Biochemist: The target is a LysM domain-containing protein from Roseisolibacter: MTTQSDIAAALQRQGVNVYGLQVSGSEVRGTVGTEADRDKAQQAIRAVASDAQVSLQVNSGFADQATRSGEATAGRTYTVKAGDTLSKIAKDVYGDASQWKKIHAANRDAIPNPDMIHPGQELQLP

The starting design is a minibinder of 94 residues: SEELLREELEAFADEIFNEAVDELEGLDDPEDWKEALIKILKNYAEETKNPLFKYVAERALERVEKMDMKGMTKESAHIRFDEILDEAIEEVLN

Backbone model:
Amino acid sequence: MTTQSDIAAALQRQGVNVYGLQVSGSEVRGTVGTEADRDKAQQAIRAVASDAQVSLQVNSGFADQATRSGEATAGRTYTVKAGDTLSKIAKDVYGDASQWKKIHAANRDAIPNPDMIHPGQELQLP
Amino acid sequence: SEELLREELEAFADEIFNEAVDELEGLDDPEDWKEALIKILKNYAEETKNPLFKYVAERALERVEKMDMKGMTKESAHIRFDEILDEAIEEVLN
């Protein structure tokens, strides 16, 4: 039986970030930042779970921003898109919209009021 | 214990909130948001067998029915709905 930790390890070995990874039976869900990452993730998942029903959404807010080569401690970031809410972002990041307060707290200096997010804004993802 | 009960009520509320975020995603009219929230809460209140969970859904429903949608963004609607669910839990625990 292929577990979520087996799939996460396979994704890590391929260097692809899958946000909000959820495994339920044969179904594997999550969000990636690019279509290339979706293809990579599907390959990695099917290599360890050939019968997996993979359902990955693409959200360009997660597209990588390389700022420094070799930085091991850089946190994850998200670029706000039109129509986003913190709850929707939290659902994409954590699989759980109710965790939106975590994102708000991590970005309190930039968004003192959660209504103040806007397209193009970069958020730290704790 | 009361701590375990609170955790169960919060998990119930989180399930409702996650469904609400999904259902509101494709809706652009604030009155449609309100209608969707009402429908969600009515379904949970009708289908839930646990009387405390049912009471939480019913207290939340009463509060949503009184929401003023004027000037709301989807973000403020999400925030207000999360607050309403928390308020309903506190009614049960007090």

Where do they meet?

Structural biologist: All structures and outcomes here are computed predictions, untested by experiment. The site spans the target's helices and loops from Asp84 to Lys101, plus a loop from Pro114 to Ile117. From binder helix 1, Phe17 and Val21 rest against target Ser87 and Ala97, while Asp22 pairs with target Lys91. From helix 4, Glu75 and His78 meet target Thr85, and Ile79 and Asp82 meet target Trp100. Each trial modifies the best design so far, called the reference.

Biochemist: What does Glu75Asn/His78Glu do in helix 4?

Structural biologist: It is predicted to be highly advantageous and becomes the reference. Asn75 keeps the hydrogen bond to the backbone of target Leu86 and adds one to that of Pro114. Glu78 preserves histidine's hydrogen bond to target Thr85. A neutral amide at 75 may bridge the backbones while relieving repulsion from target Asp115, though neither substitution is tested alone.

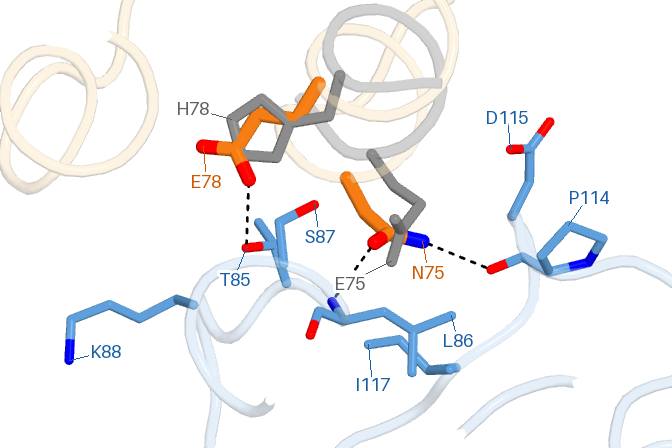
Glu75Asn/His78Glu is shown with old side chains in gray, new ones in orange, and target residues including Thr85, Leu86 and Pro114 in blue. Throughout, dashed lines are the polar contacts of just the one model drawn; only those that persist from model to model count as bonds in the text.

Biochemist: And Glu25His/Glu78Lys/Asp82Gly?

Structural biologist: That is predicted to be severely damaging. The binder cannot be placed reliably, so its new contacts are unknown. In the reference, loop residue Glu25 forms a salt bridge with target Lys88, while Glu78 and Asp82 hydrogen-bond to target Thr85 and Trp100. Removing these acids plausibly makes a poorer match for a site rich in lysine.

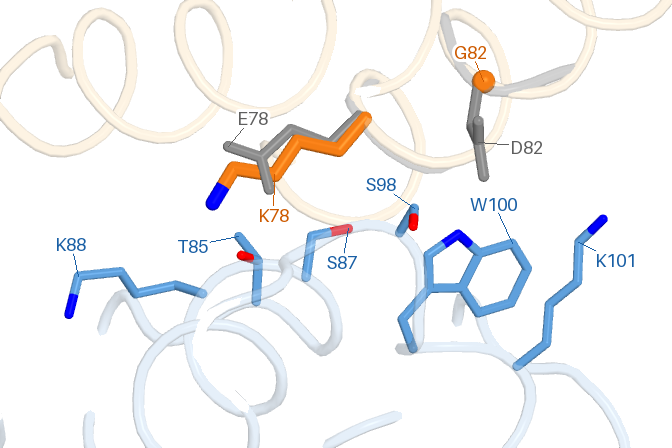
Glu78Lys/Asp82Gly is overlaid on the earlier pose, near target Thr85, Lys88, Trp100 and Lys101.

Biochemist: How does Val21Tyr/Ile79Trp fare, with an aromatic ring added to each interface helix?

Structural biologist: It is far inferior by the score. Tyr21 extends to target Lys91 and Trp79 to target His104, but binder Asn18 loses its backbone hydrogen bond with Lys91, and binder Asp22 stops resting against that lysine. The rings may crowd their neighbours out of position.

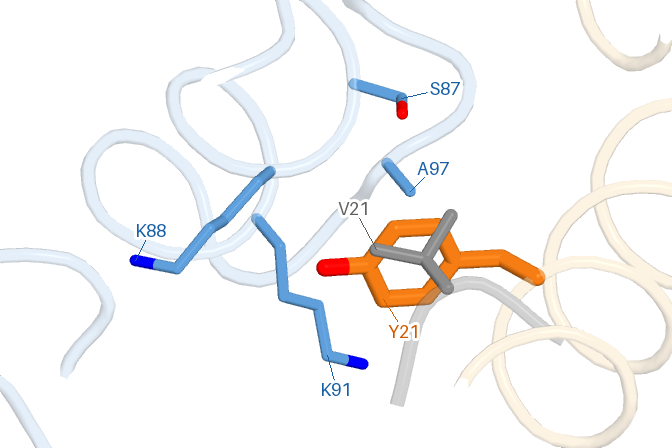
Val21Tyr appears with target Ser87, Lys88, Lys91 and Ala97.

Biochemist: What about Glu25Asp/Lys74Val?

Structural biologist: The pair is predicted to be neutral and is not kept. The shorter Asp25 still forms the salt bridge with target Lys88, and Val74 in helix 4 lies against target Thr85 as lysine does. Neither contact seems to need the longer side chain.

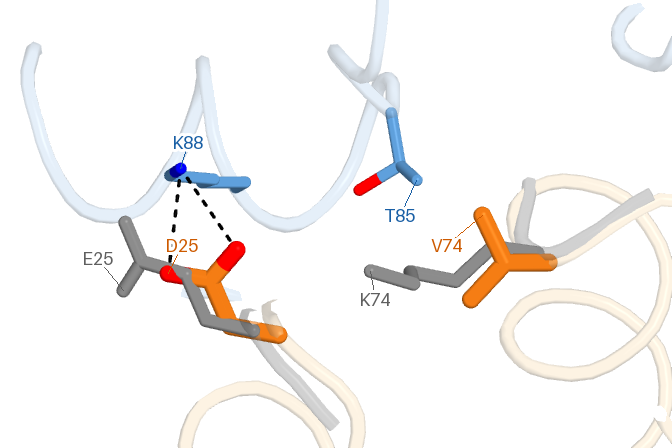
Glu25Asp/Lys74Val is drawn beside target Thr85 and Lys88.

Biochemist: What happens with Phe17Leu in helix 1?

Structural biologist: This substitution is predicted to be beneficial, and it joins the reference. Leucine retains contact with target Ala97 and Ser98 but gives up Ser87 and Trp100. Binder Asn18 and Val21 now lean on target Lys91, although Asn18 sheds some hydrogen bonds. A smaller hydrophobic side chain may let the helix settle more comfortably, but the contacts do not clearly explain the gain.

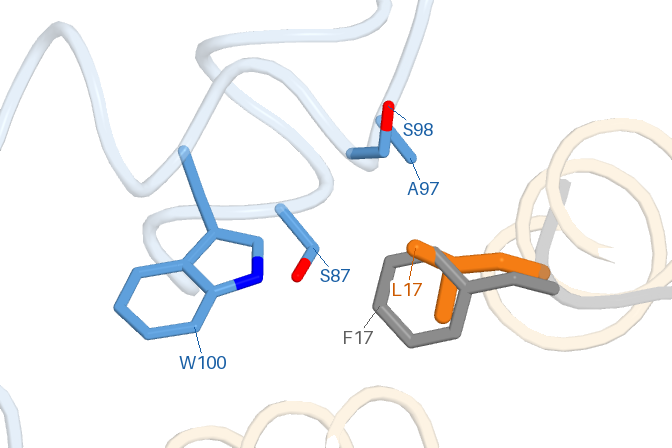
Phe17Leu is shown among target Ser87, Ala97, Ser98 and Trp100.

Biochemist: And Lys49Gly, in a binder loop?

Structural biologist: It is predicted to be harmless, with no gain to carry forward. Neither residue makes lasting contact with the target, which probably explains the indifference.

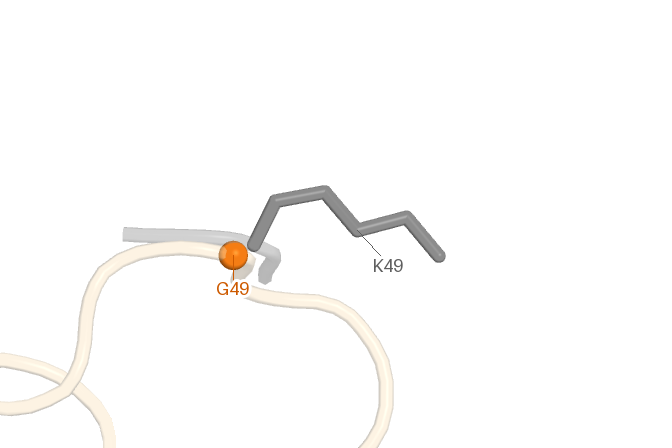
Lys49Gly is shown with no target residue near enough to draw.

Biochemist: What comes of Leu17Phe/Asn18Tyr/Asp86Tyr?

Structural biologist: Together they are predicted to be very harmful. Phe17 recovers its earlier contacts, but Tyr18 lacks asparagine's hydrogen bonds to the backbone of target Gly95 and Ala97. In helix 4, Tyr86 forfeits aspartate's salt bridge with target Lys101 and finds no stable partner. Either polar loss could add to the cost of undoing Phe17Leu.

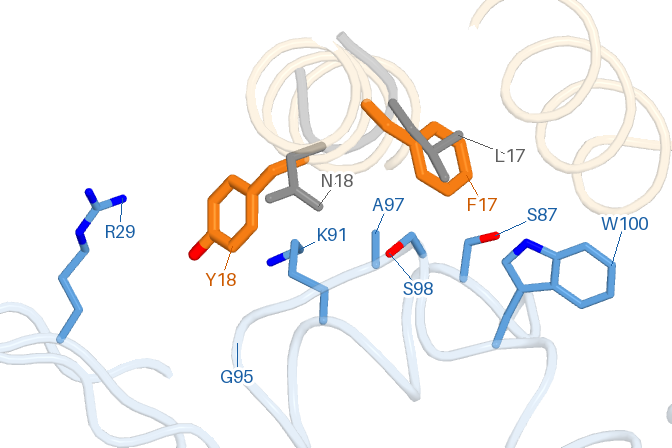
Leu17Phe/Asn18Tyr appears with target residues including Lys91, Gly95, Ala97 and Trp100.

Biochemist: How about Leu17Ala/Glu25Tyr/Asp82Lys?

Structural biologist: The combination is predicted to be strongly deleterious. Ala17 only grazes target Ala97, and Lys82 lies against target Ser98 without aspartate's hydrogen bond to Trp100. Tyr25 finds the backbone of target Ala82, but the binder shifts, and its Asn75 loses the bonds to target Leu86 and Pro114. Alanine may be too small, and lysine may be unwelcome near target Lys101.

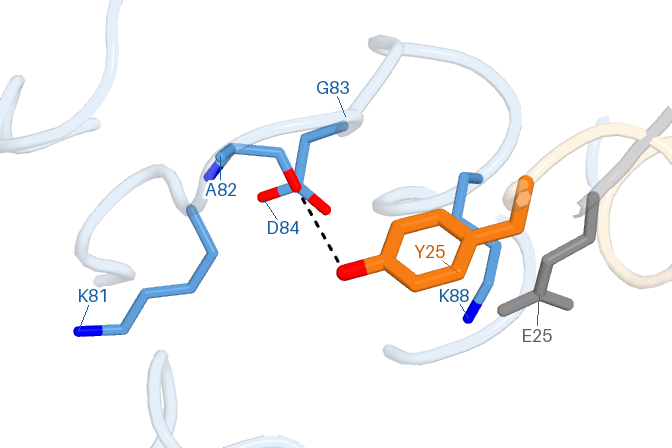
Glu25Tyr is drawn near target Ala82, Gly83 and Lys88.

Biochemist: What does Asp14Ser/Tyr55Phe/Glu83Arg give?

Structural biologist: A design that is superior by the score, so all three enter the reference. In helix 1, Asp14 hydrogen-bonds to target Ser98 but sits near the like charge of target Asp96, whereas Ser14 hydrogen-bonds to Asp96 itself. Phe55 in helix 3 has no persistent target contact, and Arg83 in helix 4 just brushes target Trp100 and Pro114. Exchanging repulsion for a hydrogen bond is an attractive explanation, but the trial does not isolate it.

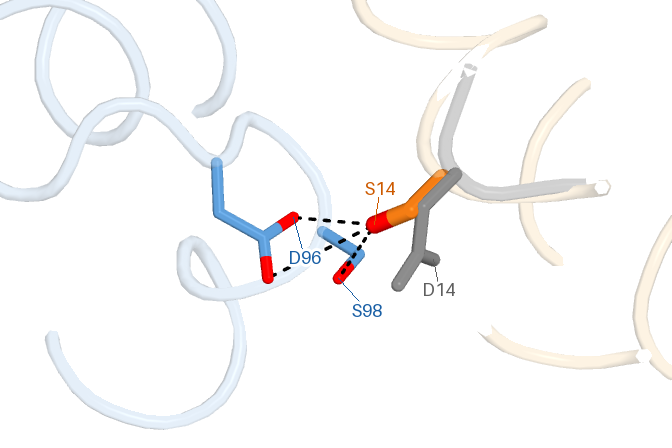
Asp14Ser is shown beside target Asp96 and Ser98.

Biochemist: And Glu78Asp/Ile79Met?

Structural biologist: It is predicted to be highly damaging. Asp78 keeps glutamate's contacts with target Thr85 and Ser87. Met79 still meets target Trp100 and Pro114 and also reaches Asp115, which binder Ser76 no longer touches. These modest changes do not account for so large a drop.

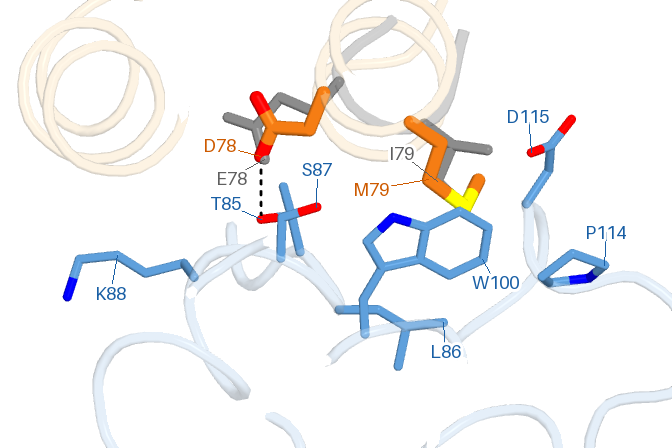
Glu78Asp/Ile79Met appears with target Thr85, Ser87, Trp100, Pro114 and Asp115.

Biochemist: Where does Lys74Asp/Ile79Val land?

Structural biologist: It is inferior by the score, and the reference stands. Asp74 still touches target Thr85, while Val79 keeps target Trp100 but falls short of Pro114. Binder Asn18 also rearranges its hydrogen bonds. The cost could come from the smaller side chain at 79 or from placing an acid near target Asp84.

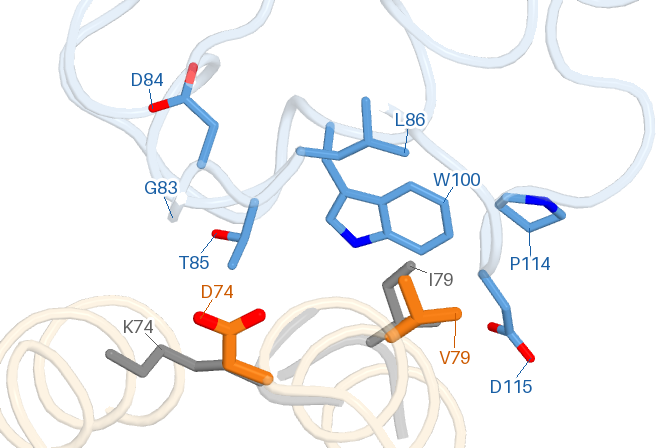
Lys74Asp/Ile79Val is drawn with target Asp84, Thr85, Trp100 and Pro114.

Biochemist: What about Glu78Ile alone?

Structural biologist: That is predicted to be very deleterious. Isoleucine touches target Thr85, but its side chain cannot hydrogen-bond, and contact with target Ser87 disappears. This suggests that the spot needs a polar partner. Since the Asp78 variant keeps the bond and still fares poorly, reach may matter too, unless Met79 is responsible there.

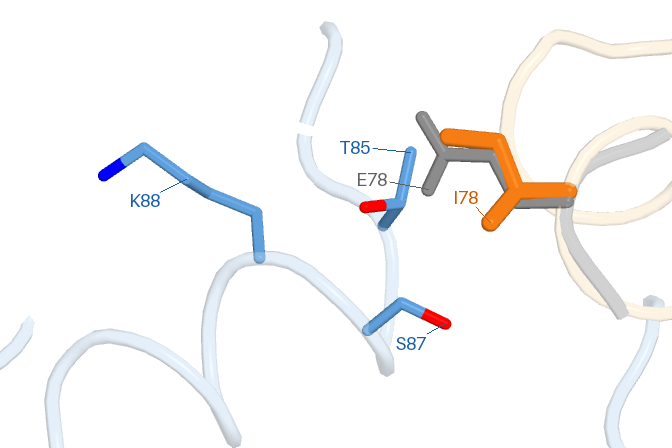
Glu78Ile is shown near target Thr85, Ser87 and Lys88.

Biochemist: How does Asp86Glu compare?

Structural biologist: It is predicted to be tolerated, about level with the reference, which keeps Asp86. Both acids form the salt bridge with target Lys101, so charge seems more important than length here.

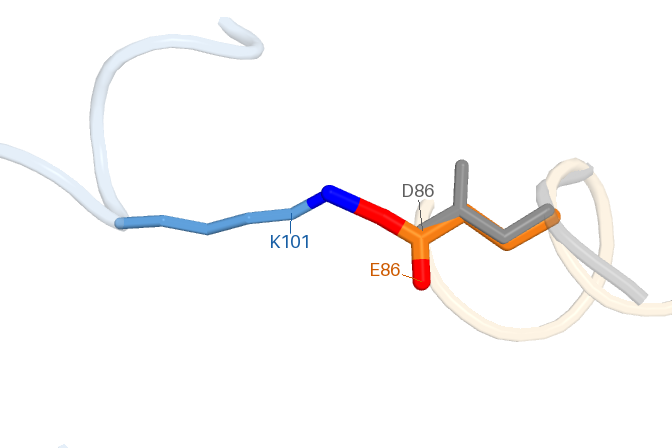
Asp86Glu appears beside target Lys101.

Biochemist: And Val21Lys/Glu25Leu/Asp82Glu?

Structural biologist: This set is predicted to be severely harmful, and no dependable binding arrangement emerges. The reference's Val21 nestles against target Ser87, Lys88 and Lys91, where another lysine could be repelled. Leu25 removes a nearby acid, and lengthening Asp82 could disturb its bonds to target Trp100 and Lys101. Their separate effects are unknown.

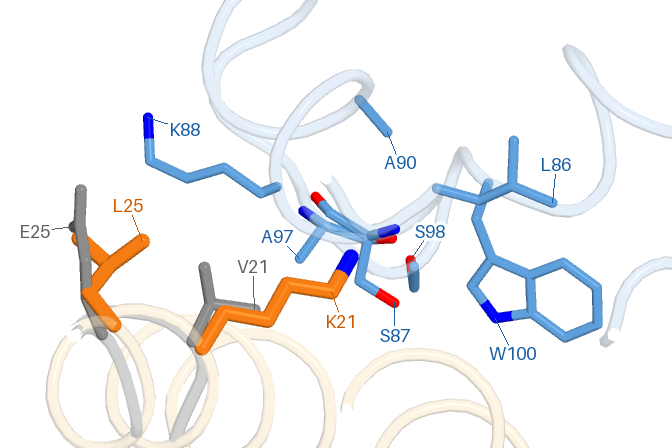
Val21Lys/Glu25Leu is superimposed on the earlier pose, near target Ser87, Lys88 and Ala97.

Biochemist: What does Ile79Val do by itself?

Structural biologist: It is predicted to be neutral, and Ile79 stays. Valine again holds target Trp100 and loses Pro114, so the latter contact looks dispensable. That points to Lys74Asp, alone or in combination, as the liability in the earlier pair. Because the Val74 variant is tolerated, gaining an acid seems a likelier problem than losing lysine.

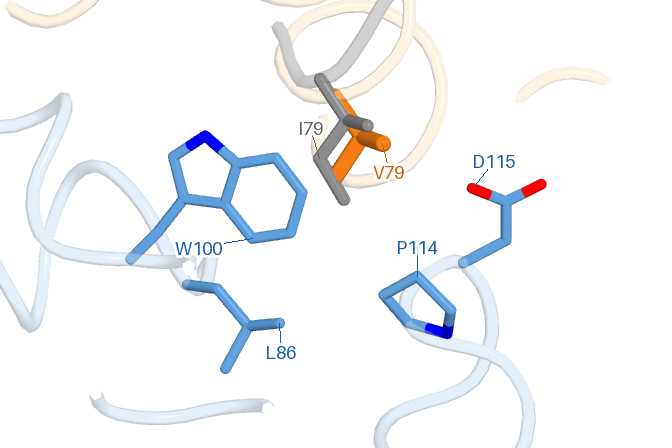
Ile79Val is drawn with target Leu86, Trp100, Pro114 and Asp115.

Biochemist: What about Ser14Thr?

Structural biologist: The two designs are about equal by the score, so serine remains. Threonine's hydroxyl also hydrogen-bonds to target Asp96, and its added contact with that residue brings no evident benefit.

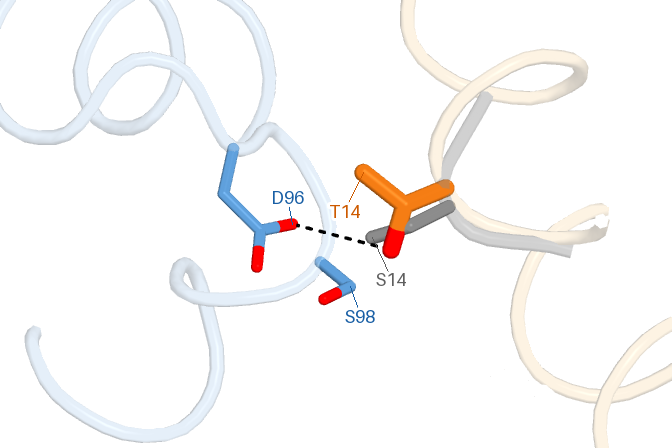
Ser14Thr is shown with target Asp96 and Ser98.

Biochemist: Which design comes out best overall?

Structural biologist: The one carrying Asp14Ser/Phe17Leu/Tyr55Phe/Glu75Asn/His78Glu/Glu83Arg, which is far superior to the start by the score and has a confidently predicted interface. Its sequence is: SEELLREELEAFASEILNEAVDELEGLDDPEDWKEALIKILKNYAEETKNPLFKFVAERALERVEKMDMKGMTKNSAEIRFDRILDEAIEEVLN

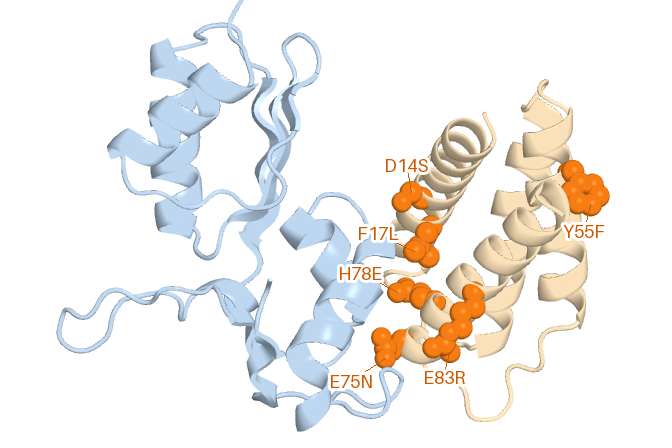
The whole complex shows the target in pale blue, the binder in pale orange, and side chains that differ from the start as orange spheres.

Biochemist: So what does this target want from a binder?

Structural biologist: On binder helix 1, the predictions favor a small hydroxyl side chain at 14 facing target Asp96, leucine at 17 against target Ala97 and Ser98, asparagine at 18 for the target's backbone, and compact valine at 21. On helix 4, they favor asparagine at 75 for the backbone of target Leu86, Pro114 and Asp115, glutamate at 78 for target Thr85, and isoleucine or valine at 79 against target Trp100. Binder acids complete the interface: Asp22 pairs with target Lys91, Asp82 engages target Trp100 and Lys101, and either acid at 86 reaches Lys101.

The clearest things to avoid in the binder are isoleucine at 78 and, less severely, phenylalanine at 17. The predictions also disfavor bulky rings at 18, 21 and 79, lysine at 21, 78 or 82, aspartate at 74, and the seemingly conservative Glu78Asp/Ile79Met, though those warnings rest on substitutions made in combination.